# Antibody variants against an HK97 gp10 family phage protein

Target, an HK97 gp10 family phage protein: MLKLSRLETDMEMIAKKAIYAGAKVVADAMKINLKGVLSDEATGELVEAMGITPIKLLGGQWTAKIGFDGYDANGVAYQLIARILESGTSTRKKKPFMRKTMNQVKKQVAEVMTQVIDEEMKKIFG

Starting antibody Fv, numbered sequentially along each chain: VH: QVQLVQSGAEVKKPGASVKVSCKASGYDFSLSRIHWVRQAPGQGLEWMGYIIIIPSTTKYNEKFRGKATMTSDTSASTAYMELSSLRSDDTAVYYCARRAKRKRTMDYWGQGTTVTVSS VL: DIVMTQSPSTLSASVGDRVTITCKASQDINNNLAWYQQKPGKAPKLLISDATSLQSGVPSRFSGSGSGTEFTLTISSLQPDDFATYFCQQTYNTPRTFGQGTKLEIK

This is the structural model for those sequences.
């Protein structure tokens, strides 16, 4: 019982570390791509609203989402602004950056998460 | 349960540098940015900037660009601010503070670190 | 930079008084204003976000009002624990800027 409970705690910690590492790769790349669809002189408010959600256990899987937190100075949600930018509206042309980011980094994300898992497993097994 | 604990007081000579630490507990350090605010003796509050952990981003008040360097160590749940080329007018209490969820305000503050610069 | 000007700089009042502190912004900041309380030797404590939203755990005798360029912090019935320095802060843009403070003293 005690030995099994300790192993479950270690695996949860390892999963969370790997997910945060992968999320950082996505978020850093998405920041660059978002800047690329905004003018060089645009304010950094939308870029700086980017972040991750708390890691949750959903359907037996540890998950986190990359998104935009909070509201601009006029009370408009940054997540709404980002969605409009990505998908456009009936009157505004889309400027996708999220899909581009996911395509660019999916291999790197897998590699980083694997590396973190391997490193943490070595700490447990020697 | 949220707590920010800062490193102790520092006495420095002009021209030296100092690195103030801010250790977070009671929440997930990666989820909220850390602000730095200073207060000179008998003076008001002055915003220095913030650090966002994920993605890696810093924003400085331009008054402190080149003077202050903000970094973090996620494995230690700790934010740092280094002040370089200290002058006597850098004497102040330096606070770290967490951004309030979904707000632009600072809801939890460290106890402050007094930095004294004297010849 | 947005300049925040508080009035008065010092306010003397008695327990039970209703007090009002005013904060003016040098430009329209919509409702992007916070109020903090600071006691000597202590870190500031957040009272109000977004001009009117009371922080959890703050007594209901504190209230905020205003928008645009003029904002008010009101304490409806002063308690001994309320004697402190109060700061407003604009959260509209960077750099974040604070008012110069209002020291609330016992009369």
């Amino acid at each position: 019982m005690l030995k099994l409970s300790r192993l479950e705690t270690d695996m949860e910690m390892i999963a969370k570390k790997a997910i945060y590492a992968g999320a950082k790769v996505v978020a850093d790349a998405m920041k660059i791509n978002l800047k690329g669809v905004l003018s060089d002189e645009a304010t950094g408010e939308l870029v700086e609203a980017m972040g991750i959600t708390p890691i949750k256990l959903l359907g037996g899987q540890w998950t986190a989402k990359i998104g935009f937190d909070g509201y601009d100075a006029n009370g408009v949600a940054y997540q709404l602004i980002a969605r409009i930018l990505e998908s456009g509206t009936s009157t505004r042309k889309k400027k996708p950056f999220m899909r581009k980011t996911m395509n660019q980094v999916k291999k790197q994300v897998a590699e980083v998460m694997t590396q973190v898992i391997d490193e943490e497993m070595k700490k447990i097994f020697g | 349960q949220v707590q920010l604990v800062q490193s102790g007081a520092e006495v420095k000579k002009p021209g030296a540098s100092v690195k103030v630490s801010c250790k977070a507990s009671g929440y997930d350090f990666s989820l909220s940015r850390i602000h730095w605010v200073r207060q000179a003796p008998g003076q008001g509050l002055e915003w220095m900037g913030y650090i966002i952990i994920i993605p890696s981003t810093t924003k400085y008040n331009e008054k402190f660009r080149g003077k202050a360097t903000m970094t973090s160590d996620t494995s230690a749940s700790t934010a740092y601010m280094e002040l370089s080329s200290l002058r006597s007018d850098d004497t102040a209490v330096y606070y770290c503070a967490r951004r309030a969820k979904r707000k632009r305000t600072m809801d939890y503050w460290g106890q402050g670190t007094t930095v004294t610069v004297s010849s | 930079d947005i300049v925040m000007t508080q009035s008065p700089s010092t306010l003397s009042a008695s327990v039970g008084d209703r007090v009002t502190i005013t904060c003016k912004a040098s430009q329209d900041i919509n409702n992007n204003l916070a109020w903090y309380q600071q006691k000597p030797g202590k870190a500031p404590k957040l009272l109000i976000s977004d001009a009117t939203s009371l922080q959890s755990g703050v007594p209901s005798r504190f209230s905020g009002s205003g928008s645009g360029t003029e904002f008010t912090l009101t304490i409806s019935s002063l308690q001994p624990d309320d004697f402190a320095t109060y700061f407003c802060q604009q959260t509209y843009n960077t750099p974040r800027t604070f008012g110069q403070g209002t020291k609330l003293e016992i009369k």

All structures and binding outcomes described here were computed, not measured in experiments.

## Heavy CDR-H1 and CDR-H2

The first variant combined heavy L31F with heavy P55A and ranked far worse than the starting baseline. Heavy L31, in CDR-H1, had rested on target I52 and P54, while heavy P55, in CDR-H2, had nestled against target A27, D28, K31 and M50. The variant had no reliable binding pose, and the effects of a bulkier side chain and a missing proline ring could not be separated.

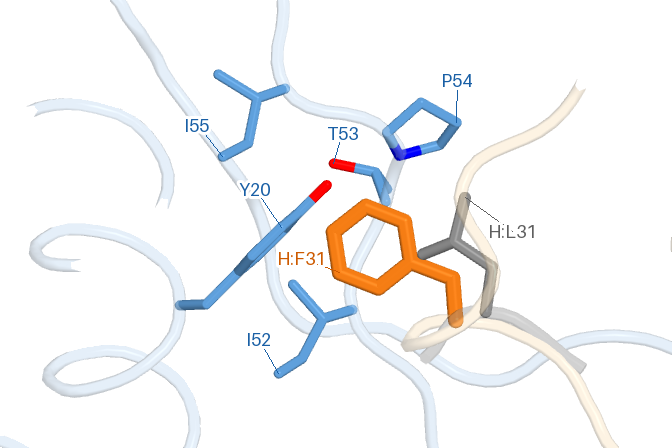
Heavy L31F near target Y20, I52 and P54, with the old side chain gray, the new one orange and target residues blue. Only one of the repeated predictions is pictured each time, with dashes for its possible hydrogen bonds; the text follows the consensus of the predictions, so the two can differ.

Heavy P55G alone ranked worse than the baseline. The proline ring had fitted between a target helix and the strand carrying M50. Glycine offers no side chain there and loosens the backbone, so lost packing and greater loop flexibility were both plausible causes, although the variant's placement was uncertain.

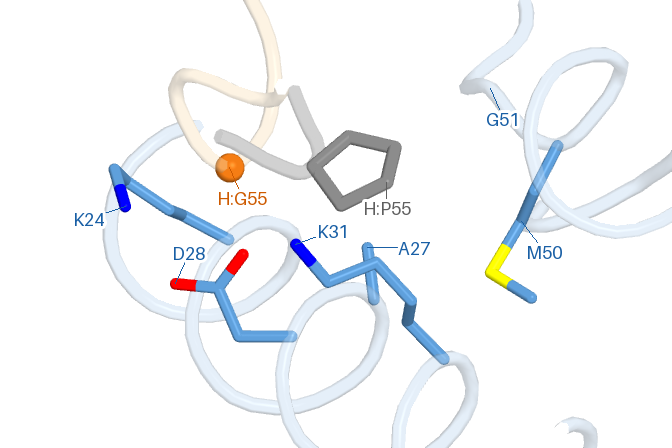
Heavy P55G, overlaid on the earlier pose, with target A27, D28, K31 and M50.

Heavy S30E ranked better and became the baseline. The CDR-H1 serine had only grazed target Y20, whereas the longer glutamate lay against it, probably using the nonpolar stem of its side chain. Heavy L31 and I54 also gained contact with that tyrosine, and heavy D28 formed a salt bridge with target K16. The benefit seemed to come from a closer fit around this target helix.

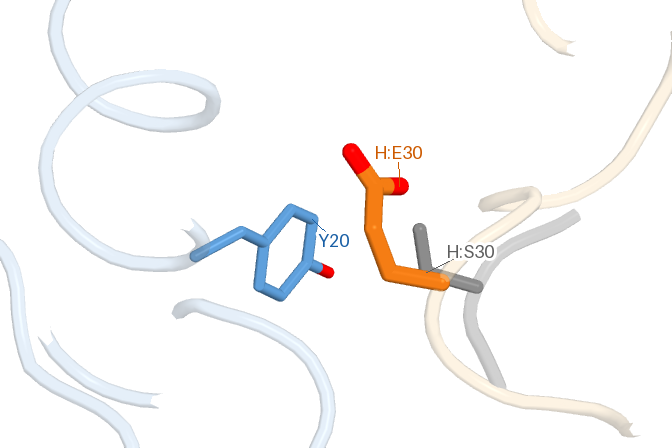
Heavy S30E beside target Y20.

## Light CDR-L3 and the heavy-chain loops

With light Y92K, the ranking was essentially unchanged, and the baseline was kept. The CDR-L3 lysine touched target A73 as the tyrosine had, suggesting that its carbon chain could stand in for the ring in this setting. Elsewhere, heavy I53 gained a backbone hydrogen bond to target K24, while heavy R104 lost its packing against target A73.

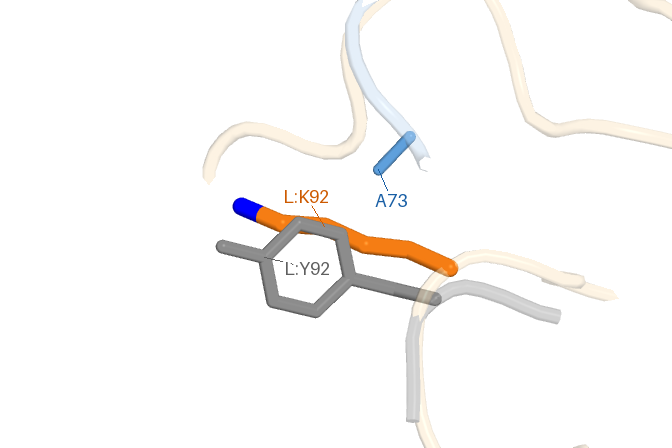
Light Y92K beside target A73.

Heavy P55D ranked far worse. No dependable pose emerged, but the change put a negative charge where proline had met target A27, D28, K31 and M50. Partly burying a carboxylate beside target D28 was probably costly, on top of losing the ring.

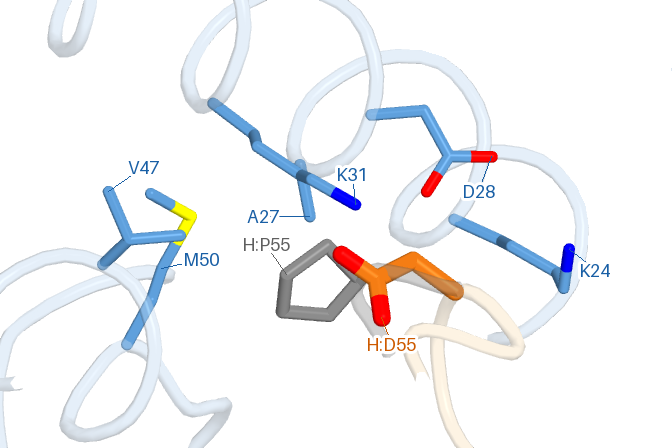
Heavy P55D, overlaid on the earlier pose, with target A27, D28, K31 and M50.

The variant carrying heavy P55L also ranked far worse and could not be placed reliably. Leucine kept the position nonpolar, so hydrophobicity alone did not appear to satisfy the surface around target A27 and M50. Proline's compact shape or its constraint on the backbone probably mattered too.

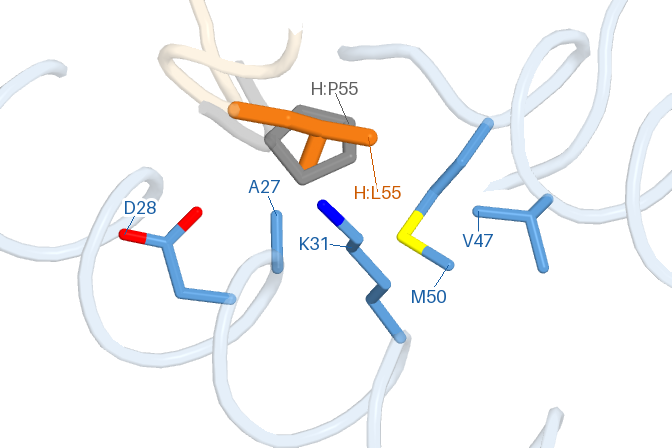
Heavy P55L, overlaid on the earlier pose, with target A27, V47 and M50.

Heavy R33E ranked far worse than the baseline. This CDR-H1 arginine had donated a hydrogen bond to the backbone of target E48. Glutamate cannot donate that bond and would bring negative charge toward an acidic part of the target, which may explain why no convincing complex was predicted.

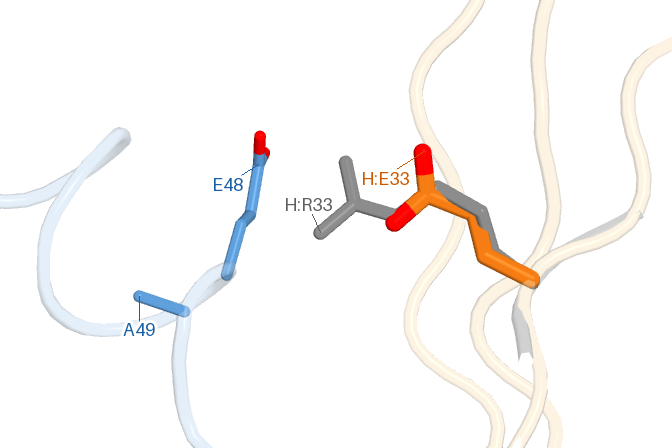
Heavy R33E, overlaid on the earlier pose, with target E48 and A49.

Heavy P55M gave another variant that ranked far worse, with its contacts unresolved. Methionine is unbranched and can adapt to many nonpolar surfaces, yet it apparently could not reproduce proline's fit against target A27 and M50. Like leucine, it would also leave the loop less constrained.

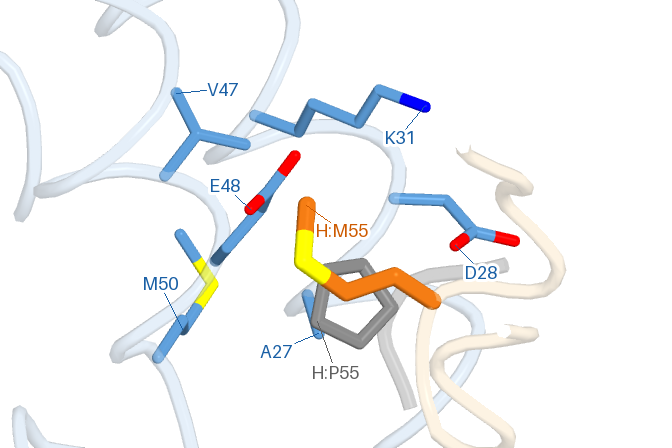
Heavy P55M, overlaid on the earlier pose, with target A27, K31, V47 and M50.

Together, heavy R33Y and heavy I54F ranked far worse. The arginine had bonded to the backbone of target E48, and the CDR-H2 isoleucine had sat among target Y20, K24 and I52. Aromatic rings may have crowded these sites, and a positive charge was lost as well. With no trustworthy pose and neither change made alone, the cause remained open.

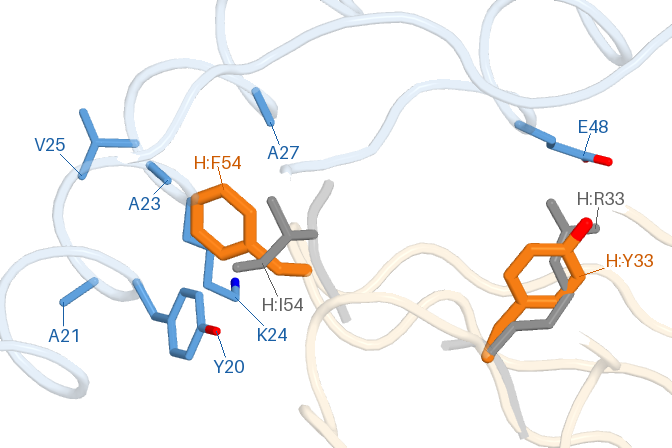
Heavy R33Y and I54F, overlaid on the earlier pose, with target Y20, K24 and E48.

Heavy R102H ranked level with the baseline and was not carried forward. The CDR-H3 arginine had formed a salt bridge with target D69, which histidine scarcely reached. Heavy I53 gained a backbone hydrogen bond to target K24, and light N32 stopped packing against target A73. The salt bridge therefore seemed dispensable, or its loss was offset elsewhere.

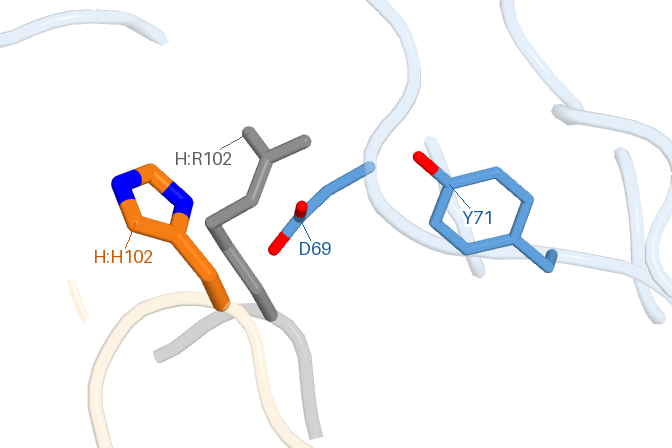
Heavy R102H near target D69 and Y71.

Pairing heavy P55A with heavy R104K produced a variant that ranked far worse and lacked a reliable pose. Heavy R104, in CDR-H3, had made a salt bridge with target E45, hydrogen bonds to target Y78 and the Y71 backbone, and packing contacts with target D72 and A73. Lysine keeps the charge but lacks arginine's flat, multiply bonding head. Because the proline was removed too, lysine's own effect was unknown.

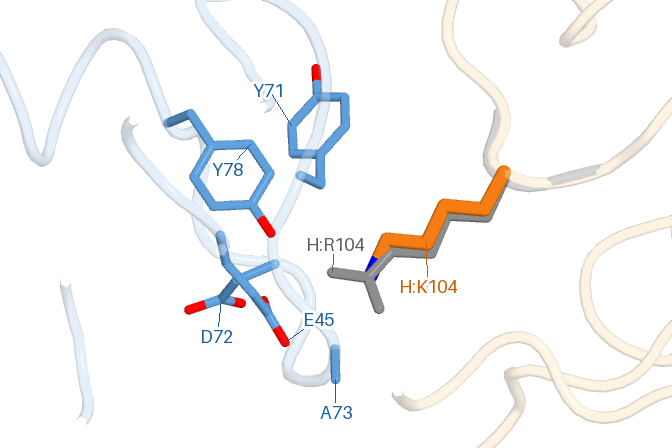
Heavy R104K, overlaid on the earlier pose, with target E45, Y71, D72, A73 and Y78.

On its own, heavy P55A ranked far worse. Its contacts could not be assigned, but alanine is small, so crowding against target A27 and M50 was an unlikely explanation. Loss of the ring's packing and rigidity fitted better. This change might have sufficed to spoil both earlier pairs containing it, leaving heavy L31F and R104K unjudged individually.

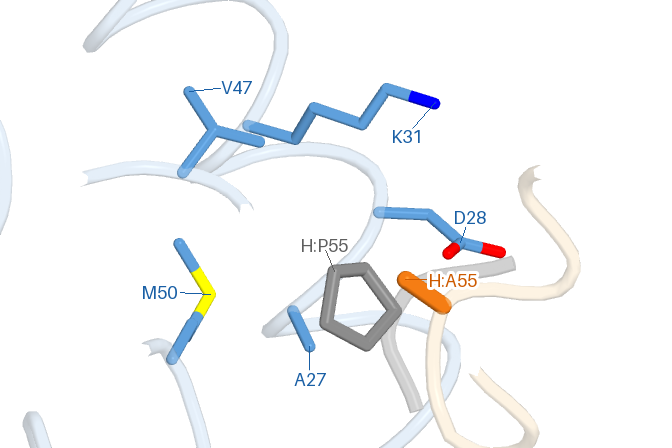
Heavy P55A, overlaid on the earlier pose, with target A27, D28, K31 and M50.

Heavy P55K likewise ranked far worse and yielded no credible placement. Lysine could in principle pair with target D28, but it would also approach target K31 and the nonpolar surface that proline had covered. Neither charge had worked here, again pointing to the ring itself.

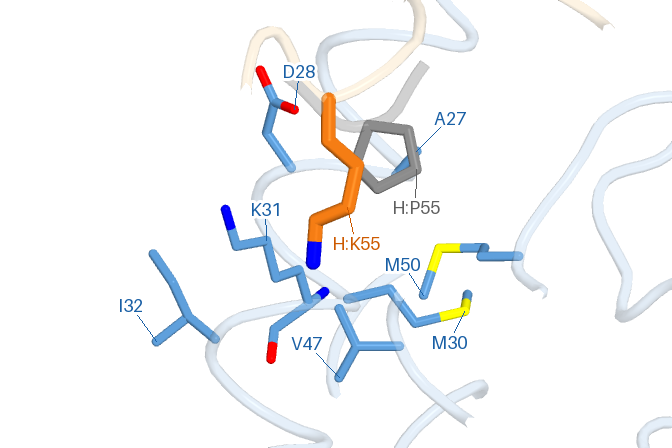
Heavy P55K, overlaid on the earlier pose, with target D28, K31 and M50.

## Contacts around target K24 and A73

Heavy S56E combined with heavy K59Y ranked better, and both CDR-H2 changes entered the baseline. Serine's hydrogen bond to target K24 gave way to a salt bridge and packing from glutamate, which kept the backbone bonds to target D28 and K31 but brought like charge near target D28. Heavy K59 had only brushed target E48, and the tyrosine made no consistent contact.

Elsewhere, heavy R33 gained hydrogen bonds to the backbone of target A49 and M50, and heavy R102 gained a backbone bond to target D69. Heavy Y50 lost its hydrogen bond to target E48, while heavy P55 and R104 lost packing against target D28 and D72, respectively. The new salt bridge may have helped, but neither change could be credited alone.

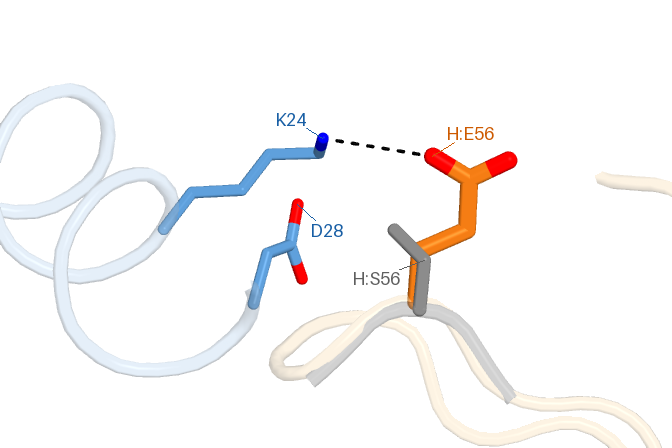
Heavy S56E near target K24 and D28.

On this baseline, light Y92K ranked worse and was dropped. Tyrosine had contacted target A73, but lysine now held no steady contact. Also lost were light N32's packing against target A73, light N30's hydrogen bond to target N74 and light R96's salt bridge with target E45. Since the same change had been neutral earlier, its cost seemed to depend on how the rest of the antibody was seated.

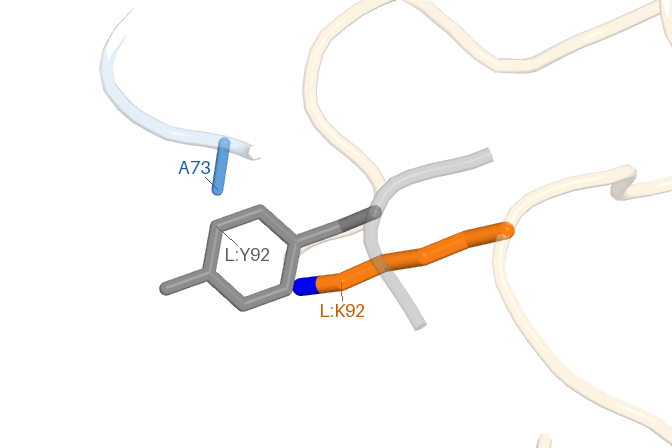
Light Y92K next to target A73.

Heavy R104S ranked far worse. In the baseline, the arginine had paired with target E45, bonded to the backbone of target D72 and leaned on target A73. Serine is uncharged and was probably too short to link that helix and loop, though the variant's pose was too uncertain to confirm this.

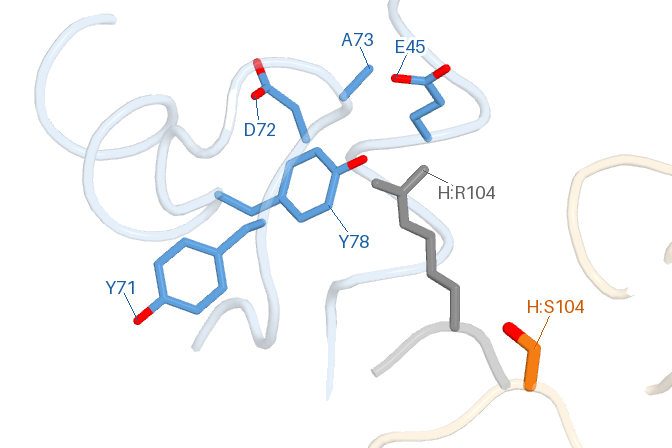
Heavy R104S with target E45, D72, A73 and Y78.

Heavy E56D ranked better and was kept. The shorter aspartate retained the backbone hydrogen bonds to target D28 and K31, gave up the salt bridge and packing with target K24, and no longer held its charge close to target D28. Heavy R104 regained packing against target D72, while light N30 and R96 lost their bonds to target N74 and E45, respectively. Relief of repulsion may have outweighed these losses, although the contacts did not settle the matter.

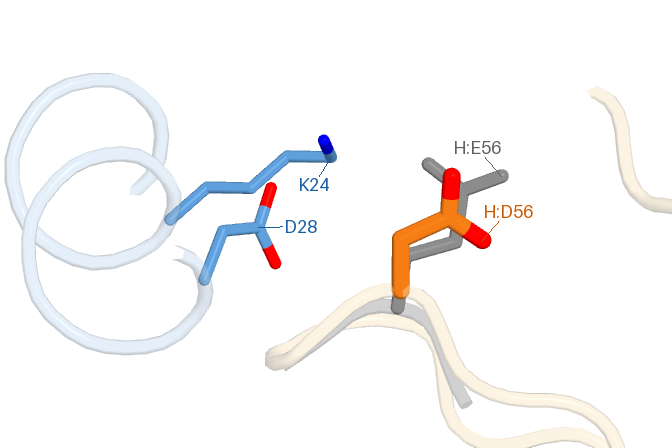
Heavy E56D near target K24 and D28.

## The whole interface

The best design carried heavy S30E, S56D and K59Y. It ranked far better than the start, and its interface was predicted with moderate confidence.

Its sequence: VH: QVQLVQSGAEVKKPGASVKVSCKASGYDFELSRIHWVRQAPGQGLEWMGYIIIIPDTTYYNEKFRGKATMTSDTSASTAYMELSSLRSDDTAVYYCARRAKRKRTMDYWGQGTTVTVSS VL: DIVMTQSPSTLSASVGDRVTITCKASQDINNNLAWYQQKPGKAPKLLISDATSLQSGVPSRFSGSGSGTEFTLTISSLQPDDFATYFCQQTYNTPRTFGQGTKLEIK

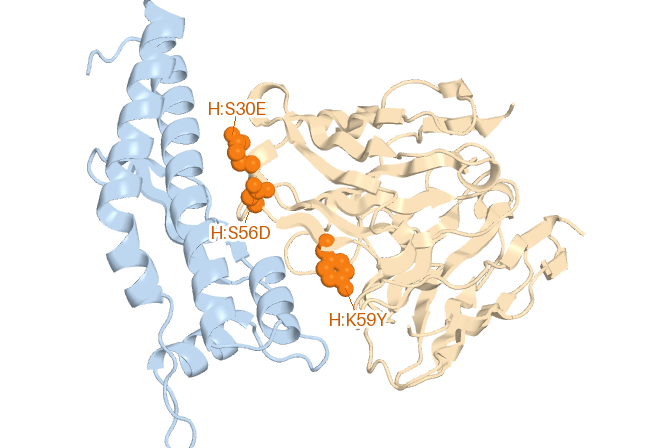
The final complex, with the target pale blue, the antibody pale orange and side chains that differ from the start as orange spheres.

The predictions most clearly favored proline at heavy 55, against target A27, D28, V47 and M50, and arginines at heavy 33 and 104. Heavy R33 bonded to the target backbone around E48 to M50, and heavy R104 linked target E45 to the loop holding D72 and A73. Every replacement tried for the proline ranked worse, whether small, nonpolar or charged, as did charge reversal at heavy 33 and shortening to serine at heavy 104.

Around these anchors, the predictions favored enclosing target Y20 with glutamate at heavy 30, alongside the aliphatic heavy L31 and I54. At heavy 56 they preferred aspartate to glutamate, suggesting that keeping negative charge clear of target D28 mattered more than a salt bridge to target K24. Tyrosine was the safer choice at light 92, against target A73, while heavy 102 tolerated histidine and the contribution of heavy Y59 remained unresolved.